# Reviewing a Minibinder Against a DUF4440 Domain Protein

The target was a DUF4440 domain-containing protein from Actinomycetes; the "DUF" label marks a domain of unknown function. The binder was a 94-residue minibinder. Every structure and binding outcome below came from a model, and none was measured, so whether any of these designs really binds is unknown.

Target sequence: MSDVDCGVKSELDELMKVFLGAFTNTGGRAPDVDAVRKVFIPEGMIIKNLGGEPVVHDLDSFIEPRRRILTDGTLTDFSEWEVAERTEIFGSIAHRFSEYRKSGRHGGVWFEGEGRKTTQFVRTPAGWRMSSMAWDDLPAPTGDGPGRAQPPAASSAPSGTS

The site combined strand residues (Lys48, His106, Val109 to Glu112, Asp137) with a proline-rich loop from Leu138 to Pro151, in which Arg148 offered a positive charge. Arg68 and Ile69, on a helix, lay at one edge.

Starting binder, the first baseline: MKKLTYEEQFLAYADKVAEIAAEVVAEENEEDEDGTELTAELYDYKKNGQYRIEINYYIDGILKEHSVMVIIFDDKPEDPAEDLRRIIRAVRKQ

The two are predicted to dock like this:
Amino acid sequence: MSDVDCGVKSELDELMKVFLGAFTNTGGRAPDVDAVRKVFIPEGMIIKNLGGEPVVHDLDSFIEPRRRILTDGTLTDFSEWEVAERTEIFGSIAHRFSEYRKSGRHGGVWFEGEGRKTTQFVRTPAGWRMSSMAWDDLPAPTGDGPGRAQPPAASSAPSGTS
Amino acid sequence: MKKLTYEEQFLAYADKVAEIAAEVVAEENEEDEDGTELTAELYDYKKNGQYRIEINYYIDGILKEHSVMVIIFDDKPEDPAEDLRRIIRAVRKQ
Repeated sequence: MSDVDCGVKSELDELMKVFLGAFTNTGGRAPDVDAVRKVFIPEGMIIKNLGGEPVVHDLDSFIEPRRRILTDGTLTDFSEWEVAERTEIFGSIAHRFSEYRKSGRHGGVWFEGEGRKTTQFVRTPAGWRMSSMAWDDLPAPTGDGPGRAQPPAASSAPSGTS
Repeated sequence: MKKLTYEEQFLAYADKVAEIAAEVVAEENEEDEDGTELTAELYDYKKNGQYRIEINYYIDGILKEHSVMVIIFDDKPEDPAEDLRRIIRAVRKQ
């Protein structure tokens, strides 16, 4: 990786960290959901695609529901972080494939989640910015296998079955 | 009379929670609006000592929200039914 690409990679890493950190309210800290506007171009698009019809957001329609639930007690001790990524830089554009995890309390009840994000970046006169993002939440891991909602995995199922 | 092994205790509690999840979901669906559906499916992870309840909320057949309630076998909740109701209601708000 060239010295220029290392510097760009570091900027893209920081944009992602700022985006994911915008929703953190652990320890009663107030979330910084408006940080999303700092890392996106104003015309940014964010898409939730859980396997039905995609839900397309502009920045306002993405941010405001999250401001509400992260401040009204619905979602507390929330954090979200990237666990793996692949980033490709093509001059003044780039993309990133991410695996992420999240956790928190819904109505005081501990929950966990994981999923995938794809993120597009563009270089602007003000620096690099996100132009679009899409995400998909993954169902429960299949490691140890499903127990009750589906037939039990055979003893020869992938690792984690016992 | 034999005492239950760890594995037998783990699976017995999984059966209990699965029954609770089915009952809670049935109650919540009866109270919901037309065109909505809630599902909750329990998965047990013996090696990790965990139970995970996959919660899905559909509107007109389209998955709108998903969450996973986590129960630790060695730190069981006092009232898993009430916990499940609370997380379901929070999921609907998103």

In its modelled pose, helix 1 and strand 1 faced the loop around Arg148, while strand 3 and helix 2 covered the target's strands.

## Design 1: Tyr45 to Lys, Lys47 to His, Glu54 to Phe, Val70 to Lys

Binding to the target after Tyr45 to Lys, Lys47 to His, Glu54 to Phe and Val70 to Lys was predicted to be much reduced, so the baseline stayed. In the baseline, binder Tyr45 hydrogen-bonded to the backbone of target Pro141, Glu54 did the same at Ala140, and Val70 packed against Trp110 and Glu112. The model found no reliable placement for the variant. One plausible factor was the charge that Lys70 brought to a greasy contact with Trp110.

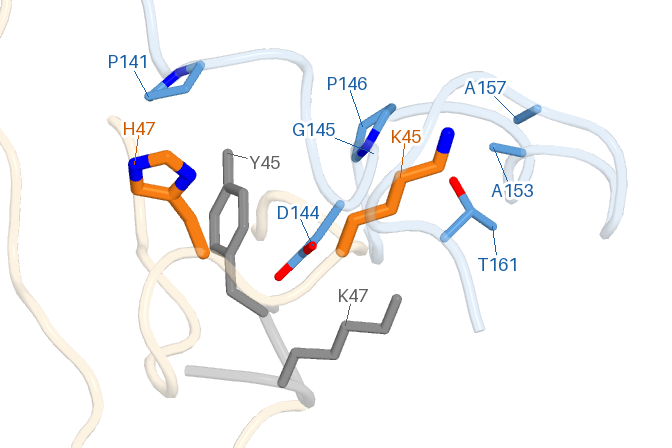
Tyr45 to Lys and Lys47 to His, with the old side chains in gray, the new ones in orange and target residues, including Pro141 and Asp144, in blue. The close-ups each come from a single predicted structure, whose polar contacts are dashed; the text counts only contacts that most of the models share.

## Design 2: Lys47 to Glu, Glu65 to Lys

Taken together, Lys47 to Glu and Glu65 to Lys appeared to disfavor binding strongly in the prediction, and the baseline was kept. Binder Glu65, on strand 3, had formed a salt bridge with target Lys48; Lys47, in a loop, only grazed Asp144. No trustworthy pose emerged, but both swaps probably set like charges facing each other.

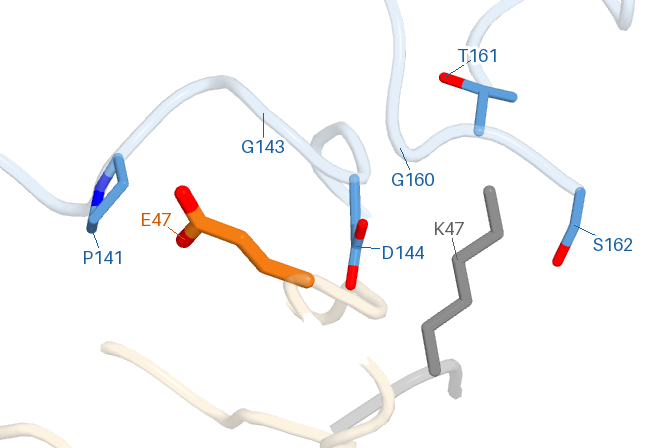
Lys47 to Glu, near target residues Pro141, Gly143 and Asp144.

## Design 3: Tyr43 to Leu, Arg52 to Tyr

The pair Tyr43 to Leu and Arg52 to Tyr was worth a look, because it was predicted to impair binding badly; the baseline stood. Arg52, on strand 2, had paired its charge with target Glu112, whereas Tyr43 on strand 1 made only light contact with Gly147 and Ala149. The new contacts could not be read with confidence. Losing the positive charge opposite Glu112 was a likely cost.

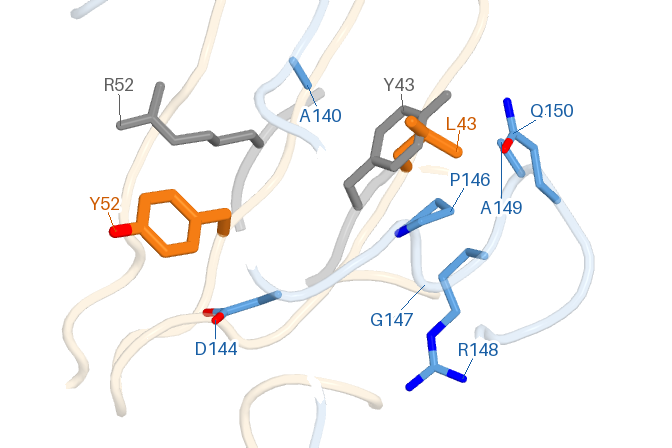
Tyr43 to Leu and Arg52 to Tyr, with target residues Ala140, Gly147, Arg148 and Ala149.

## Design 4: Tyr43 to Arg, Glu65 to Asp, Arg86 to Lys, Ile87 to Gly

Predicted affinity for the target after Tyr43 to Arg, Glu65 to Asp, Arg86 to Lys and Ile87 to Gly was reduced, and the baseline did not change. On helix 2, Arg86 had hydrogen-bonded to the backbone of target Gly107, and Ile87 had packed against His106 and Val109. The variant's pose was too uncertain to interpret. Glycine's lack of a side chain at 87 may have left that hydrophobic patch uncovered.

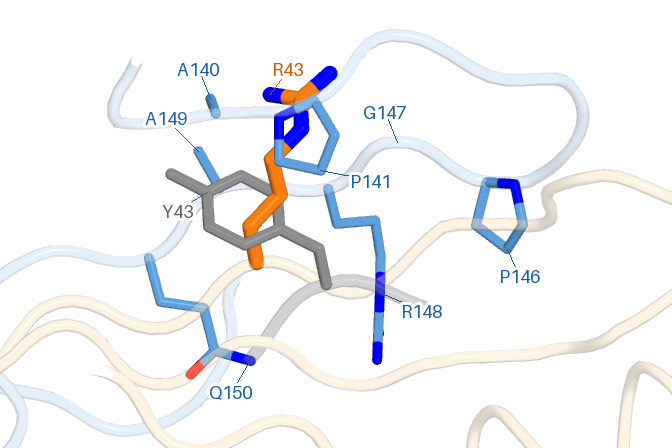
Tyr43 to Arg, near target residues Ala140, Pro141, Gly147 and Arg148.

## Design 5: Glu78 to Asp, Ile87 to Phe

With Glu78 to Asp and Ile87 to Phe, predicted binding improved by a large margin, and this design became the baseline. Residue 78, in a loop, had no steady contact with the target before or after. Phe87 kept the packing against His106 and Val109 and added Phe111, which Val70 now also reached; Val91 gained His106. Gln94 lost its contacts with Ile69 and His106. The larger aromatic ring probably suited this hydrophobic, aromatic patch, although the two mutations were not tested apart.

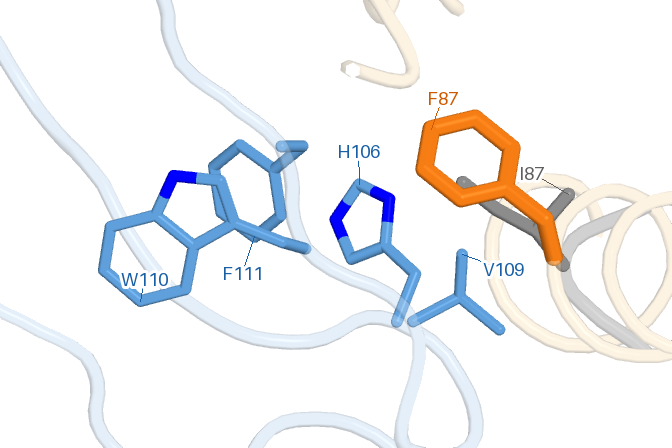
Ile87 to Phe, with target residues His106, Val109, Trp110 and Phe111.

## Design 6: Glu41 to Val, Lys47 to Glu, Glu65 to Asp, Val68 to Gly

Binding to the target after Glu41 to Val, Lys47 to Glu, Glu65 to Asp and Val68 to Gly was predicted to be improved, and the baseline moved to this design. Val41 still packed against target Gly147, and Asp65 kept the salt bridge to Lys48 despite sitting near the like-charged Asp137. Glu47 only brushed Asp144. Gly68 gave up strand pairing with Glu112 and packing on Ala140. Elsewhere, Ala14 gained Arg148, Tyr43 gained Thr142, and His66 hydrogen-bonded to the backbone of Asp137, while Glu54 lost Pro139 and Leu63 lost Leu50. The contacts did not show which mutation helped.

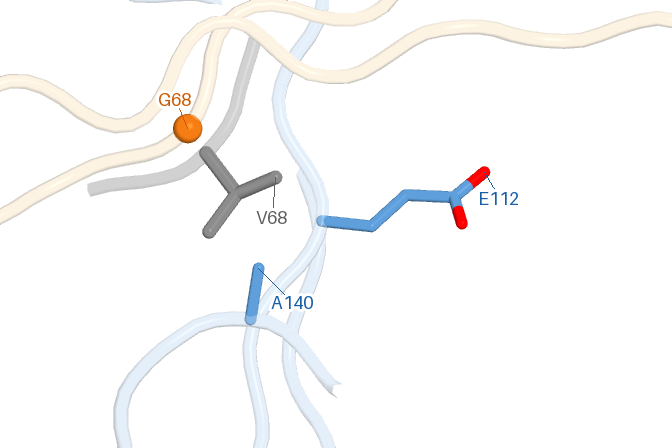
Val68 to Gly, with target residues Glu112 and Ala140.

## Design 7: Ala14 to Met, Tyr45 to Phe, Leu63 to Pro, Val91 to Ala

Taken together, Ala14 to Met, Tyr45 to Phe, Leu63 to Pro and Val91 to Ala appeared to disfavor binding strongly in the model, leaving the baseline in place. Tyr45 had packed on target Pro141 and Gly143 and hydrogen-bonded to the backbone of Pro141; Ala14 had lain against Arg148 and Val91 against His106. No dependable pose was returned. Phenylalanine cannot make tyrosine's side-chain hydrogen bond, which may have contributed.

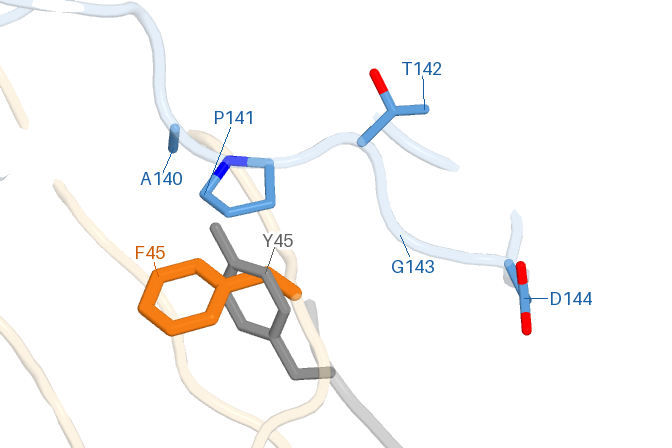
Tyr45 to Phe, with target residues Ala140, Pro141, Gly143 and Asp144.

## Design 8: Met69 to Trp, Gln94 to Leu

Met69 to Trp with Gln94 to Leu was worth a look, because the combination was predicted to impair binding severely; the baseline held. Met69, on strand 3, had packed on target Val109. Gln94, near the binder's C-terminus, had regained its packing on Ile69 and hydrogen bond to His106 in the current baseline. The model could not place the variant confidently, but leucine had no polar group to replace that hydrogen bond.

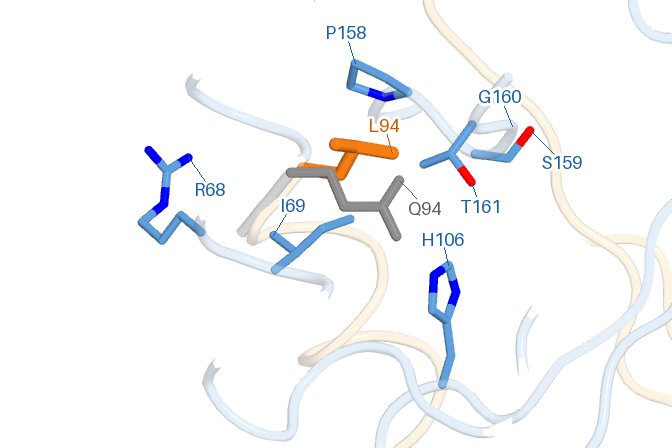
Gln94 to Leu, with target residues Arg68, Ile69 and His106.

## Design 9: Leu38 to Tyr, Lys93 to Glu

Predicted affinity for the target after Leu38 to Tyr and Lys93 to Glu was reduced, so the baseline was retained. Both positions were peripheral: Leu38 had skimmed Gln150, and Lys93 had skimmed Arg68 and Thr74. Neither replacement made steady contact. Val41 gained Ala149, but Ala14 lost Arg148, Tyr45 lost its packing on Pro141, and Ser67 lost its hydrogen bond to His106. The contacts did not explain how the mutations caused these distant losses.

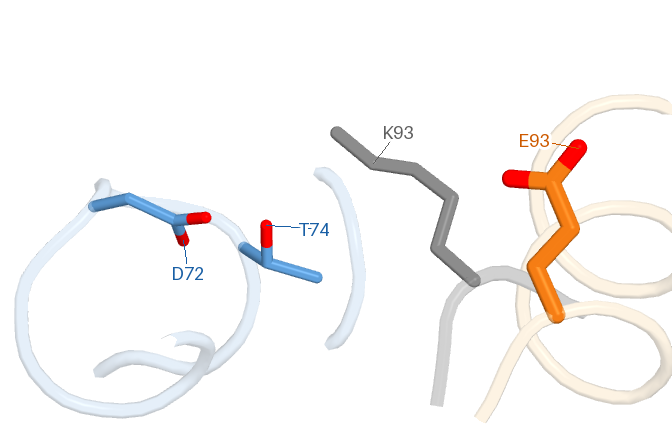
Lys93 to Glu, with target residues Asp72 and Thr74.

## Design 10: Ala26 to Gly, Ala40 to Val, Ser67 to Asn, Arg86 to Leu

With Ala26 to Gly, Ala40 to Val, Ser67 to Asn and Arg86 to Leu, predicted binding weakened greatly, and the baseline stayed. Ala40 had paired through its backbone with target Gln150, Ser67 had hydrogen-bonded to His106, and Arg86 to the backbone of Gly107; Ala26 had no steady contact. The resulting pose was unreliable. Leucine's inability to replace arginine's hydrogen bond was one probable cost.

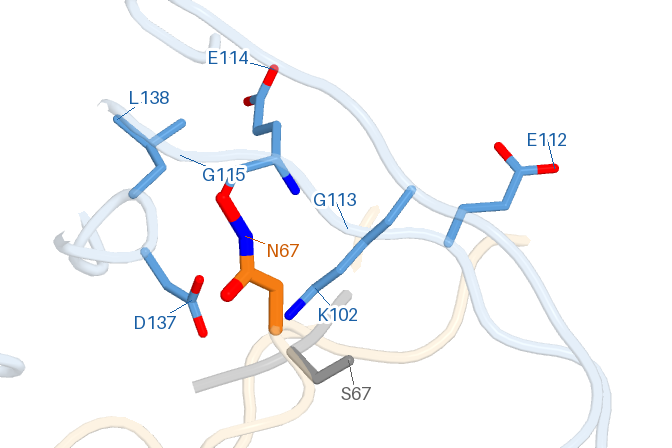
Ser67 to Asn, with target residues Glu112, Asp137 and Leu138.

## Design 11: Tyr43 to Asn, Arg52 to Lys, Leu63 to Gln, Lys64 to Phe

Binding to the target after Tyr43 to Asn, Arg52 to Lys, Leu63 to Gln and Lys64 to Phe was predicted to be much reduced, and the baseline survived. The binder shifted on the target. Asn43 lost the packing on Ala140, Thr142 and Gly147, perhaps because it was smaller and lacked an aromatic ring. Lys52 kept the salt bridge to Glu112, Gln63 made only light contacts, and residue 64 lost its backbone hydrogen bond to Lys48. Phe10 gained Pro146 and Glu47 gained Arg101, but Ala14 and Ala18 left Arg148, and Ala22 left Gln150.

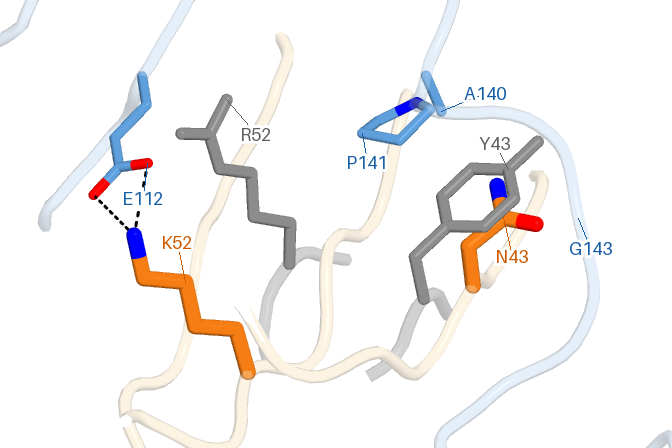
Tyr43 to Asn and Arg52 to Lys, with target residues Glu112, Ala140, Pro141 and Gly143.

## Design 12: Ile62 to Tyr, Val91 to His

Taken together, Ile62 to Tyr and Val91 to His appeared to disfavor binding in the prediction, and the baseline was unchanged. Ile62, on strand 3, had packed on target Gly52; Tyr62 touched Gly52 and Glu53 only lightly, so its extra size probably bought nothing. His91 maintained contact with His106, but Ser67 lost its hydrogen bond to that same target residue.

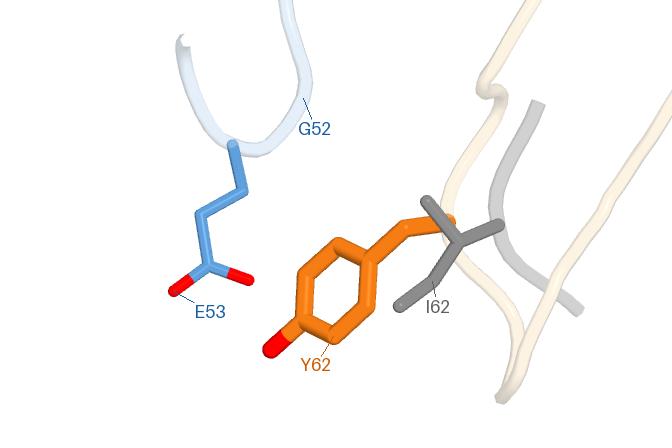
Ile62 to Tyr, with target residues Gly52 and Glu53.

## Design 13: Asp44 to Pro, Glu47 to Arg

The pair Asp44 to Pro and Glu47 to Arg was worth a look, because it was predicted to impair binding; the baseline remained. Asp44 had bridged to target Arg148 and paired through its backbone with Asp144. Pro44 packed on Gly147 instead, without the charge needed for that bridge. Arg47 gained a salt bridge to Glu114 and hydrogen bonds at Thr142, but sat close to like-charged Arg101. The pose shifted, bringing Glu7 and Leu11 onto Pro146 and Tyr43 onto Pro141, while Ala14, Ala18 and Ala22 lost their loop contacts.

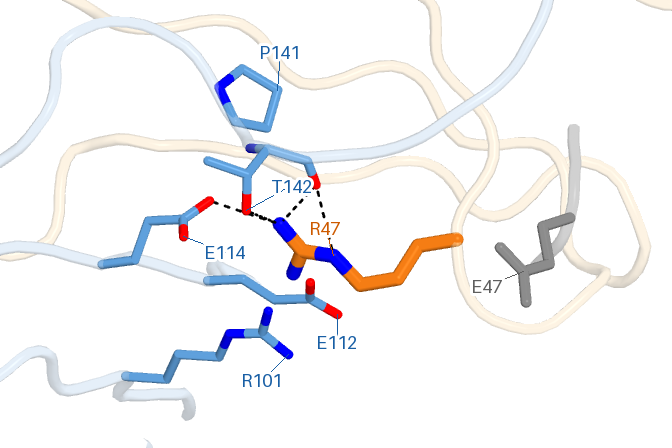
Glu47 to Arg, with target residues Arg101, Glu112, Glu114, Pro141 and Thr142.

## Design 14: Ala40 to Asn, Tyr45 to Leu

Predicted affinity for the target after Ala40 to Asn and Tyr45 to Leu was greatly reduced, so the baseline was kept. Ala40 had paired through its backbone with target Gln150, and Tyr45 had both packed on and hydrogen-bonded to Pro141. The model gave no firm pose. Leucine offered neither the aromatic ring nor the hydroxyl of tyrosine, a plausible part of the loss.

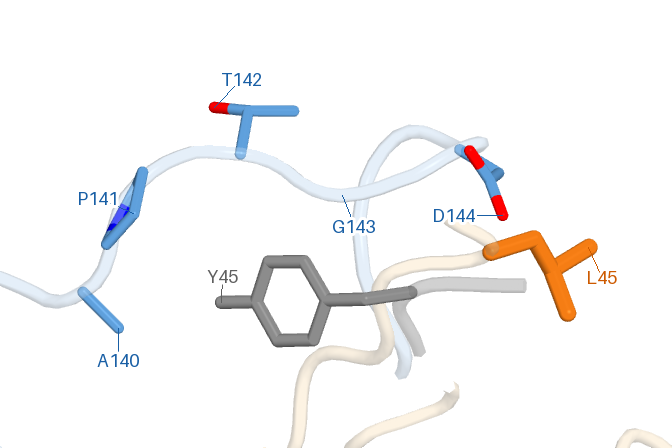
Tyr45 to Leu, with target residues Ala140, Pro141, Gly143 and Asp144.

## Design 15: Ala18 to Lys, Ala22 to His, Ala26 to Lys, Gln94 to Asn

With Ala18 to Lys, Ala22 to His, Ala26 to Lys and Gln94 to Asn, predicted binding weakened greatly, and the baseline stayed. On helix 1, Ala18 had packed on target Arg148 and Ala22 on Gln150 and Pro151, while Ala26 made no steady contact. Gln94 had reached Ile69 and His106. The new pose could not be trusted, though Lys18 probably brought a positive charge towards Arg148.

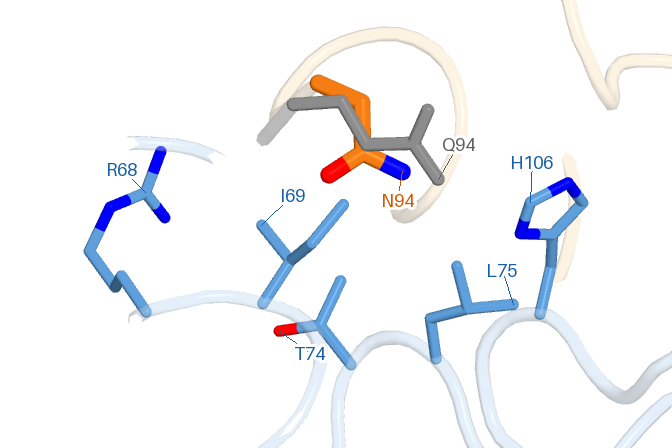
Gln94 to Asn, with target residues Arg68, Ile69 and His106.

## The final design

The best design overall was the baseline set by Design 6, which also carried both mutations from Design 5. Its predicted binding was far better than that of the starting binder.

Final binder sequence: MKKLTYEEQFLAYADKVAEIAAEVVAEENEEDEDGTELTAVLYDYKENGQYRIEINYYIDGILKDHSGMVIIFDDKPDDPAEDLRRFIRAVRKQ

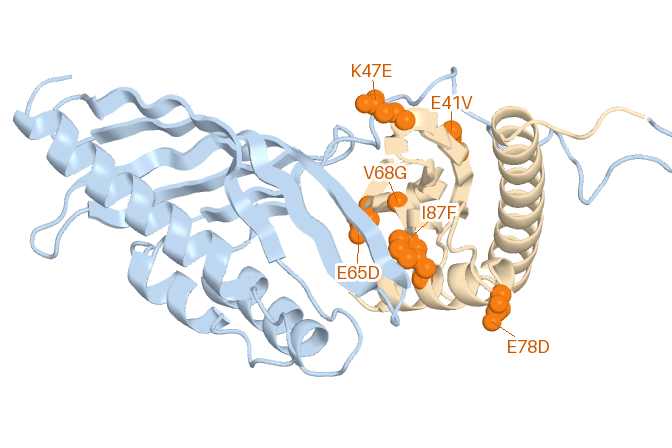
The whole final complex, with the target in pale blue, the binder in pale orange and the side chains that differ from the start as orange spheres.

## What this target wants from a binder

The predictions favored a large aromatic residue at binder position 87, against target His106, Val109 and Phe111. Phe87 came with a change at a non-contacting position, which makes it the best-supported single lesson, though not an isolated one.

Along strand 1, they favored tyrosines at 43 and 45 against the proline-rich loop, and acids at 15 and 44 facing Arg148. Every replacement tried at 43, 44 or 45 lost, always in company. Small alanines at 14, 18 and 22 fitted beside the loop; bulkier or charged replacements appeared only in losing combinations.

Polar partners also seemed worth keeping: Arg52 for Glu112, an acid at 65 for Lys48, Ser67 and Gln94 for His106, and Arg86 for the backbone of Gly107. Lys52 preserved its salt bridge yet sat in a losing group, and Asp65 appeared in both a losing and a winning one. Glu47 had a similarly mixed record, so neither it nor Gly68 supports a firm rule.

The main things to avoid were like charges near Lys48 or Arg148, and the loss of side-chain hydrogen bonds at 45, 86 and 94. Since most mutations were tested in groups, each deserves a test alone.